# Exploring a nanobody interface with holo-[acyl-carrier-protein] synthase

The target is holo-[acyl-carrier-protein] synthase from Bacteroidota.

Target sequence: MIIGIGCDIVDHKISESLEWDSKPHTINRILSDEEMMLYDSHKTLNFIAGRFAAKEAILKCLGTGMQDGISLRQIQILKSEDGNPIVQLMGQAKQISDNMGVDAWHLSISHCASYSIAFAIAEKK

Starting nanobody, numbered sequentially rather than by an antibody scheme: EVQLVESGGGLVQTGDSLRLSCAASGSFPSIPNKAWFRQAPGKQRELVARVSSKGNTYYADFAKVRFTISRDTAKQTVYLQMSSLRPEDTAVYYCAVAFFMRVYWGQGTQVTVSS

Predicted complex (target, then binder):
């Protein structure tokens, strides 16, 4: 049973104006420590913009925005052996997801030169 | 397939030092990013320190003065030197290795610091 759907798009010009490339503190607000390990060897705008879009899409699935006790670092996007994105939630984000009965996350991220888009589905099996 | 084995944990006294080791089985085509994380009972897993493929290090605030991450690339081993240990450092310590798009985790080693 689908219990949430979320979509978000990030304009690469807007992410450049947020100075993601020049301000490590800003990147640390978006990426978890585990994601930072991946980013350190592949520092691209697509990596940041895609994950930002994905995390916003996941928040929409949960029916919530950023609140006290929820940060984008609590929504972790990793890769499977097949290269498919894997969603791992931590802290308050995980608690909200568990309370809604979410058993599975589905996520797709795509890029073009100017944009990154993400699509998320929260499923209760 | 990569497996990580932590060692060097144990029970120590406040003020003691301890050196953790993590050896990787298997091989990497290039030097991976490496890190130590810890998880105290009832808490979320948190970064302690990481070292990039180029050798750049990053430390959590609580670790900056007392802990040192290092590596031996030839042995595919990462170390965490912990000094001036405190009871709040009690946790399971995990090594992590990031390579391409994946993070590999060890099983963890328990560190217990008594007063």
């Amino acid at each position: 049973m689908i219990i949430g759907i979320g979509c978000d798009i990030v304009d690469h010009k807007i992410s450049e104006s947020l100075e993601w490339d020049s301000k490590p503190h800003t990147i640390n607000r978006i990426l978890s420590d585990e994601e930072m390990m991946l980013y350190d060897s592949h520092k691209t705008l697509n990596f940041i913009a895609g994950r930002f879009a994905a995390k916003e899409a996941i928040l929409k699935c949960l029916g919530t925005g950023m609140q006290d006790g929820i940060s984008l670092r609590q929504i972790q996007i990793l890769k499977s052996e097949d290269g498919n994105p894997i969603v791992q939630l931590m802290g308050q984000a995980k608690q909200i997801s568990d309370n809604m009965g979410v058993d599975a996350w589905h996520l797709s991220i795509s890029h073009c030169a100017s944009y990154s888009i993400a699509f998320a589905i929260a499923e209760k099996k | 397939e990569v497996q990580l084995v932590e060692s060097g944990g144990g029970l120590v006294q406040t003020g003691d030092s301890l050196r953790l080791s993590c050896a990787a089985s298997g091989s990497f085509p290039s030097i991976p990013n490496k890190a130590w994380f810890r998880q105290a009972p009832g808490k979320q897993r948190e970064l302690v320190a990481r070292v990039s493929s180029k050798g750049n290090t990053y430390y959590a605030d609580f670790a900056k003065v007392r802990f040192t991450i290092s590596r031996d690339t030839a042995k595919q081993t990462v170390y965490l030197q912990m000094s001036s240990l405190r009871p709040e450092d009690t946790a399971v310590y995990y090594c992590a290795v990031a390579f391409f798009m994946r993070v590999y985790w060890g099983q963890g080693t328990q560190v217990t610091v008594s007063s």

All structures and effects described here come from computational prediction, not from measurement.

## The target's Met37 helix and Glu81 loop

The first variant carries Arg50Leu in the binder's CDR2, with Ala96Phe and Arg102His in CDR3. Originally, Arg50 rests against the target's Met36, Ala96 touches its Met37, and Arg102 forms a salt bridge with its Glu81. Predicted binding is greatly reduced, and no reliable complex emerges. Phenylalanine may crowd Met37, and mostly neutral histidine is a poor salt-bridge partner, but these effects cannot be separated.

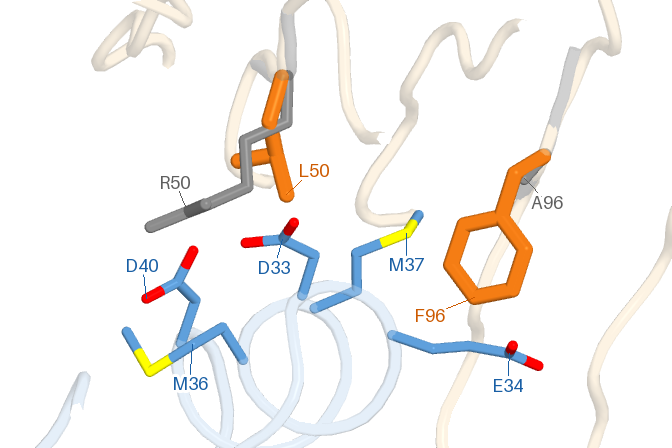
Arg50Leu and Ala96Phe overlaid on the earlier pose near target Met36 and Met37, with old side chains gray, new ones orange and target residues blue. Throughout, dashed lines are the polar contacts of just the one model drawn; the text counts only contacts that most of the models share.

Arg50Ser and Arg102Leu replace the same arginines, which contact target Met36 and Glu81, while Phe100Gln changes a CDR3 residue with no consistent partner. This variant is expected to be a much weaker binder. Its position on the target is uncertain, perhaps because it gives up two positive charges facing an acidic surface.

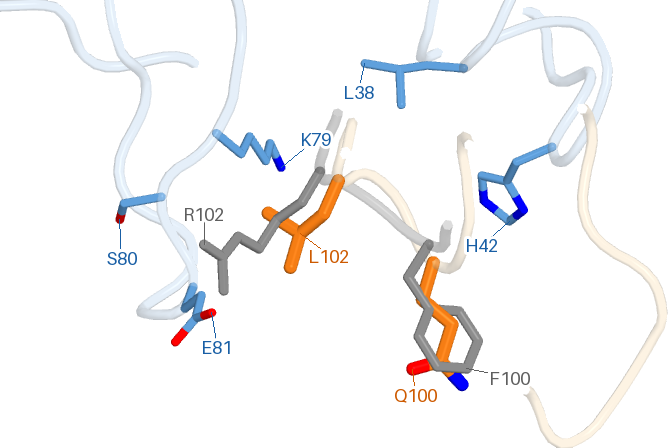
Arg102Leu and Phe100Gln, with target Leu38, Lys79 and Glu81.

Next, Arg102His at the Glu81 salt bridge accompanies Asn33His and Ala35Arg in CDR1. The binder's Asn33 hydrogen-bonds to the backbone of target Met37 and touches Asp40, while Ala35 lies against Met37. The predicted effect is strongly negative, with no dependable binding mode. A long, charged arginine plausibly fits badly against methionine, though the other substitutions may contribute.

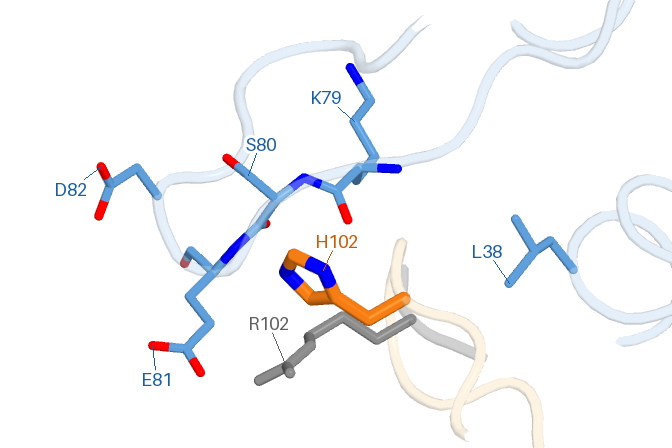
Arg102His overlaid on the earlier pose, near target Lys79, Ser80 and Glu81.

Asn33Leu, Arg50His and Arg102His together alter the binder's contacts with target Met37 and Asp40, Met36, and Glu81, respectively. Predicted binding falls sharply, and the model cannot place the nanobody with confidence. Leucine has no side-chain hydrogen-bonding groups, and histidine lacks arginine's reach and dependable charge, so several polar interactions may suffer at once. The starting sequence remains the working design.

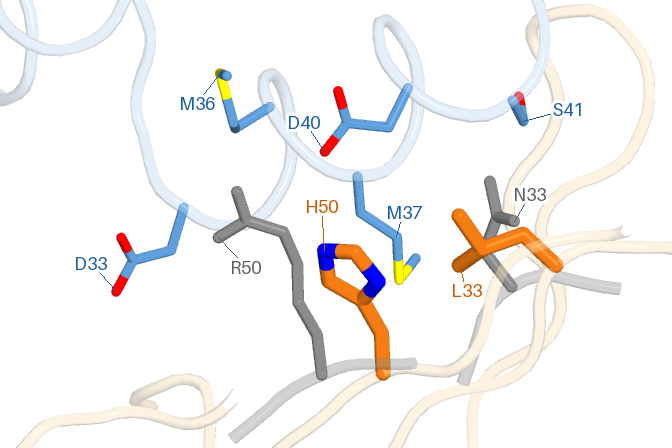
Asn33Leu and Arg50His, with target Met36, Met37 and Asp40.

## Around target Leu38 and Asp40

Val103Ile adds one carbon to a CDR3 side chain that rests on the target's Leu38. Predicted binding is improved, and this becomes the working design. Ile103 keeps Leu38 and also reaches target Glu34, which gains a contact with the binder's framework Phe37 and a salt bridge with its Arg45. Isoleucine probably fills the space more completely while preserving valine's branched, nonpolar character.

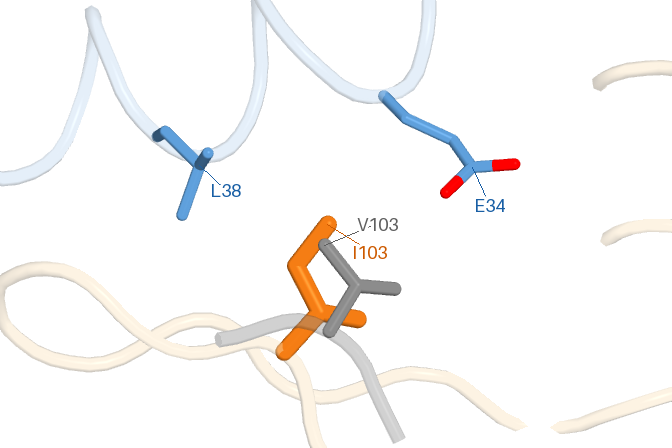
Val103Ile, with target Glu34 and Leu38.

The next variant combines Phe28Asp and Asn33Thr in CDR1 with Met101Gly in CDR3. In the working design, Phe28 has no regular partner, Asn33 bonds to the target's Met37 backbone and touches Asp40 and Ser41, and Met101 meets target Phe47. The predicted effect is positive, so all three are carried forward.

Thr33 lies against Met37 and Asp40 without the backbone bond, Gly101 only grazes target Leu38 and Lys79, and Asp28 makes no lasting contact. The binder's Ser52 now meets Asp40 and its Ile103 reaches Met37, although the Arg45 salt bridge disappears. Smaller side chains may let the nanobody settle against the helix, but no single substitution can take the credit.

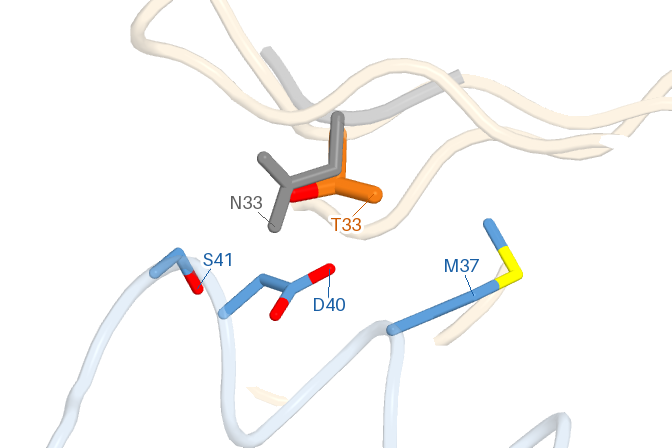
Asn33Thr, with target Met37, Asp40 and Ser41.

Ala35Phe, Arg102Lys and Ile103Val follow. Ala35 touches target Met37, Arg102 now lies along Ser80 and Glu81, and Ile103 spans Glu34, Met37 and Leu38. A far weaker binder is expected, and no convincing complex forms. Valine was compatible with the starting pose, so suspicion falls more on the bulky ring at 35 or on lysine, which keeps arginine's charge but lacks its flat guanidinium group.

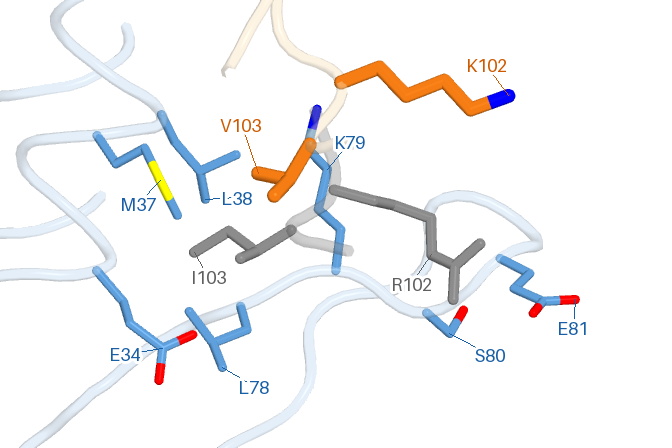
Ile103Val and Arg102Lys, with target Glu34, Leu38, Ser80 and Glu81.

Phe99Tyr adds a hydroxyl to a CDR3 ring that has no stable contact with the target. Predicted binding is essentially unchanged, and the working design keeps phenylalanine. Tyrosine finds no steady partner either, which likely explains the indifference.

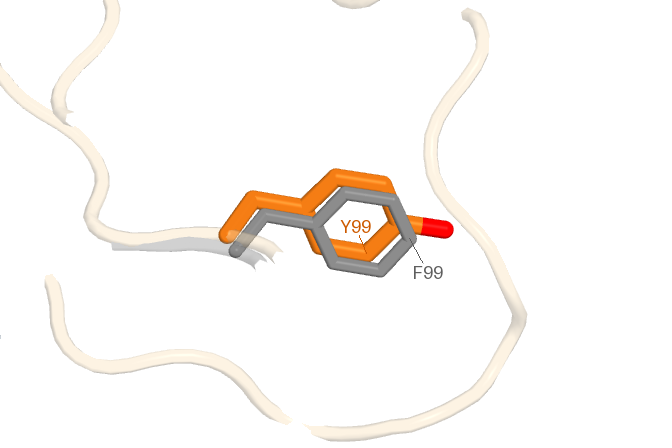
Phe99Tyr, with no target residue near enough to be drawn.

Ile103Arg introduces a positive charge where isoleucine contacts target Glu34, Met37 and Leu38. On its own, this substitution greatly reduces predicted binding and leaves the orientation unresolved. Although Glu34 offers an opposite charge, Met37 and Leu38 are nonpolar, and the site probably cannot accommodate such a long, charged side chain.

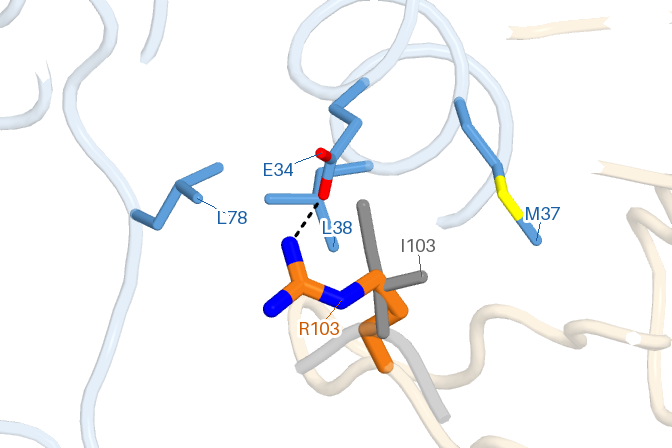
Ile103Arg, with target Glu34, Met37 and Leu38.

In CDR2, Ser52Asp changes a residue that touches the target's Asp40. The predicted effect is neutral, and serine stays. Asp52 keeps the contact while bringing two negative charges close together. Repulsion might be anticipated, and the contacts do not explain why no clear penalty appears.

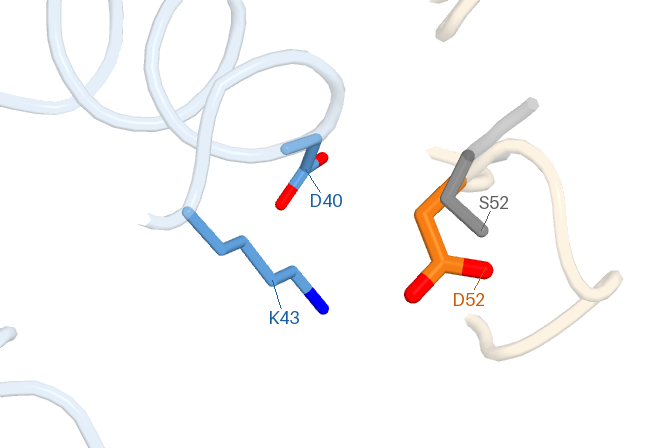
Ser52Asp, with target Asp40 and Lys43.

## The binder's CDR loops along the helix

Val97Trp, Ala98Met and Gly101Val enlarge three CDR3 residues. Val97 only brushes target Met37, Ala98 sits against Met37 and Leu38, and Gly101 lightly touches Leu38 and Lys79. Predicted binding is much reduced, with no trustworthy pose. The added volume may hold the loop away from the helix or change its shape.

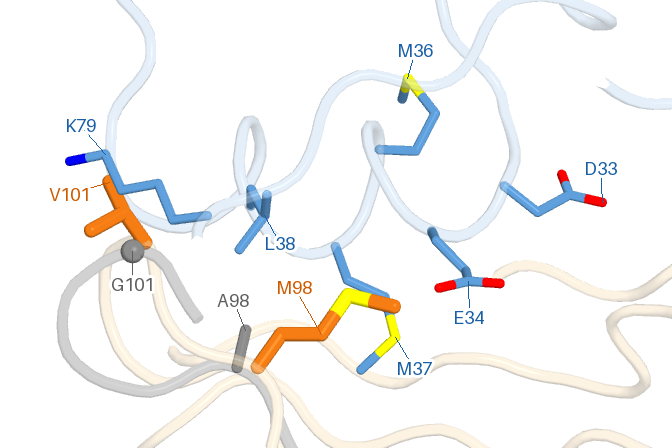
Ala98Met and Gly101Val overlaid on the earlier pose, near target Met37, Leu38 and Lys79.

Thr33Asn restores an original residue, alongside Arg50Ile and Arg102Tyr. In the working design, Thr33 contacts target Met37 and Asp40, Arg50 touches Met36 and forms a salt bridge with Asp40, and Arg102 meets Ser80 and Glu81. The predicted effect is large and negative.

Here the complex can still be inspected. Asn33 bonds to the backbone of target Met37 and Tyr39, Ile50 touches Met36 and Met37, and Tyr102 lies along Lys79 to Glu81. The binder's Leu47 also gains a backbone hydrogen bond to target Asp33. However, the Asp40 salt bridge is gone, as are the contacts of binder Ser52 with Asp40 and Ala98 with Leu38. The new interactions apparently fail to compensate for these losses and the missing positive charges.

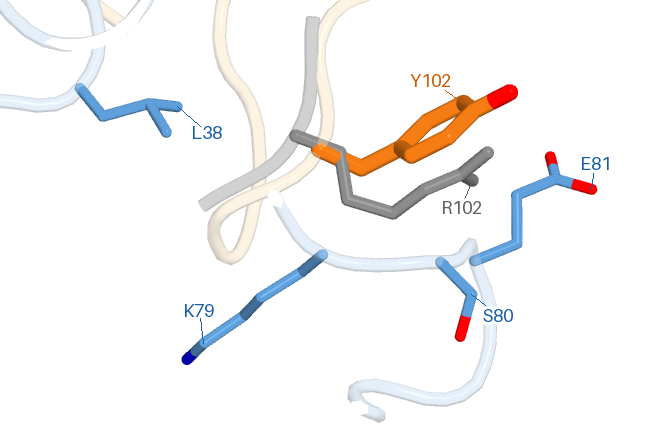
Arg102Tyr, with target Lys79, Ser80 and Glu81.

Pro32Gly and Lys34Met in CDR1 come with Ser52Thr in CDR2. Pro32 has no consistent partner, Lys34 skims target Met37, and Ser52 touches Asp40. This variant is expected to be a stronger binder and becomes the working design.

Gly32 grazes target Ser41, Met34 has no steady contact, and Thr52 stays on Asp40. The binder's Thr33 gains a hydrogen bond to Asp40 and its Arg102 gains one to the Lys79 backbone, while Ala98 loses Leu38. Since the new bonds come from unchanged residues, the benefit may be indirect, perhaps a repositioning of the loops, and it belongs to the set as a whole.

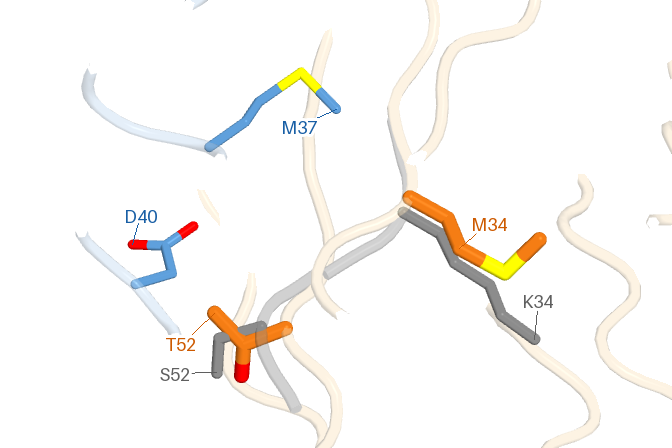
Ser52Thr and Lys34Met, with target Met37 and Asp40.

Ala96Tyr and Ala98Met replace two CDR3 alanines that touch target Met37, and Gly101Ile adds a side chain at the faint contact with Leu38 and Lys79. Predicted binding drops steeply, and the nanobody has no well-defined placement. Crowding is again plausible, as the small alanines may be what leaves room for Met37.

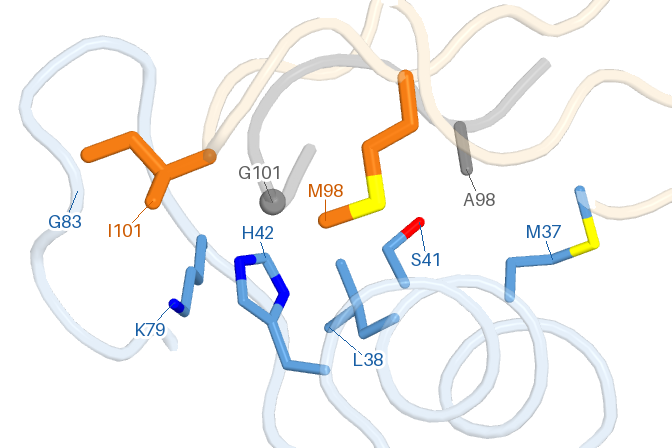
Ala98Met and Gly101Ile, with target Met37, Leu38 and Lys79.

Thr33Ala, Arg50Ala and Arg102Gly trim three polar side chains. Thr33 hydrogen-bonds to target Asp40, Arg50 forms a salt bridge with it, and Arg102 lies along Lys79 to Glu81, bonding to the Lys79 backbone. The predicted effect is severely negative, and no credible complex results. The replacements cannot supply these side-chain bonds, so the variant probably loses its hold on both the helix and the neighbouring strand.

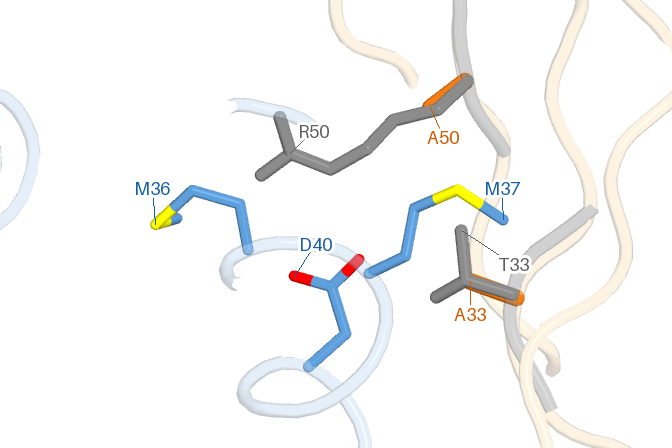
Thr33Ala and Arg50Ala overlaid on the earlier pose, near target Met36, Met37 and Asp40.

## CDR3 between the helix and the strand

Ile103Tyr puts an aromatic ring where isoleucine meets target Glu34, Met37 and Leu38. The variant is expected to be a much weaker binder. Tyr103 keeps those contacts, reaches target Leu78 and hydrogen-bonds to Glu34. Yet the binder's Ala96 loses Met37, and its Arg102 loses both Ser80 and the Lys79 backbone bond. The ring seems to gain its own contacts by displacing its neighbours.

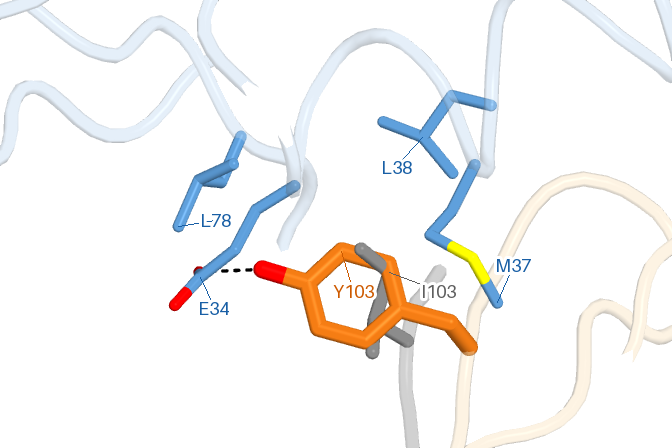
Ile103Tyr, with target Glu34, Met37, Leu38 and Leu78.

Val97Ile lengthens a CDR3 residue that makes only glancing contact with target Met37. Predicted binding stays about the same, and valine is retained. Ile97 is just as marginal a contact, so its extra carbon probably adds little to the interface.

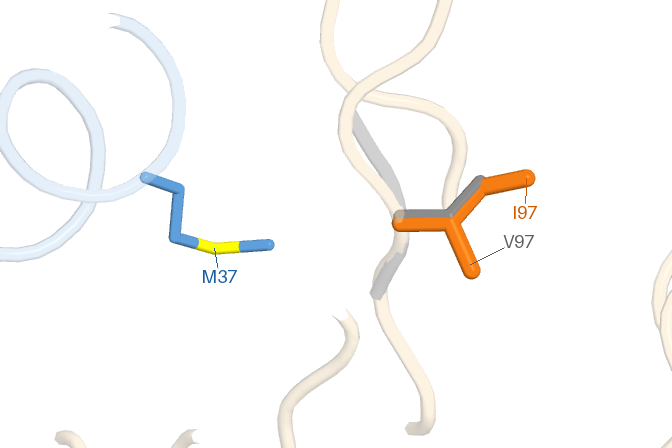
Val97Ile, with target Met37.

Ala98Phe, Arg102Tyr and Ile103Thr change residues that contact target Met37, Lys79 to Glu81, and Glu34, Met37 and Leu38, respectively. Predicted binding is heavily reduced, and the arrangement of the complex is uncertain. Extra bulk at 98, lost charge at 102 and a smaller, polar residue at 103 could each be responsible.

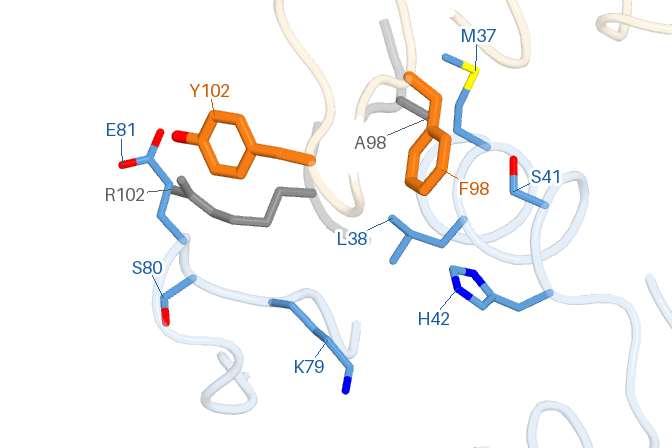
Arg102Tyr and Ala98Phe, with target Met37, Leu38, Lys79 and Glu81.

## The resulting complex

The best design overall carries Phe28Asp, Pro32Gly, Asn33Thr, Lys34Met, Ser52Thr, Met101Gly and Val103Ile. It is expected to be a much stronger binder than the starting nanobody, and its interface is modelled with confidence.

Final sequence: EVQLVESGGGLVQTGDSLRLSCAASGSDPSIGTMAWFRQAPGKQRELVARVTSKGNTYYADFAKVRFTISRDTAKQTVYLQMSSLRPEDTAVYYCAVAFFGRIYWGQGTQVTVSS

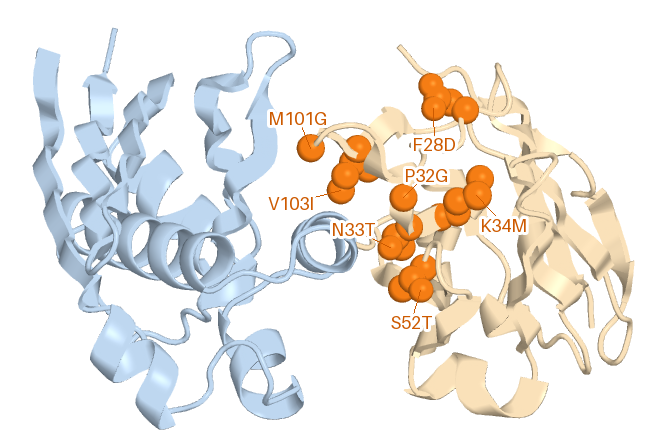
The whole final complex, with the target pale blue, the binder pale orange and side chains that differ from the start shown as orange spheres.

## What the target wants from a binder

The predictions favor a close, nonpolar fit around the target's Met37, with small side chains at binder positions 35, 96 and 98. Every variant that enlarges these alanines fares much worse, though always with other substitutions present. The binder's framework completes this surface, with Phe37 against target Asp33, Glu34 and Met37, Leu47 against Asp33, and Trp105 against Glu34.

The clearest preference is at binder position 103, which suits a medium-sized, branched hydrophobic residue. Isoleucine improves predicted binding over valine, whereas arginine and tyrosine each greatly reduce it.

Polar contacts flank this core. The favored design surrounds target Asp40 with a hydrogen bond from Thr33, a salt bridge from Arg50 and a contact from Thr52, while Arg102 holds the stretch from Lys79 to Glu81. Neither arginine is tested alone, but every variant that replaces one is predicted to bind far more weakly.

Conservative changes at binder positions 97 and 99 make little predicted difference. What the predictions disfavor is added bulk around target Met37 and Leu38, loss of the arginines, and new contacts gained at the expense of established ones.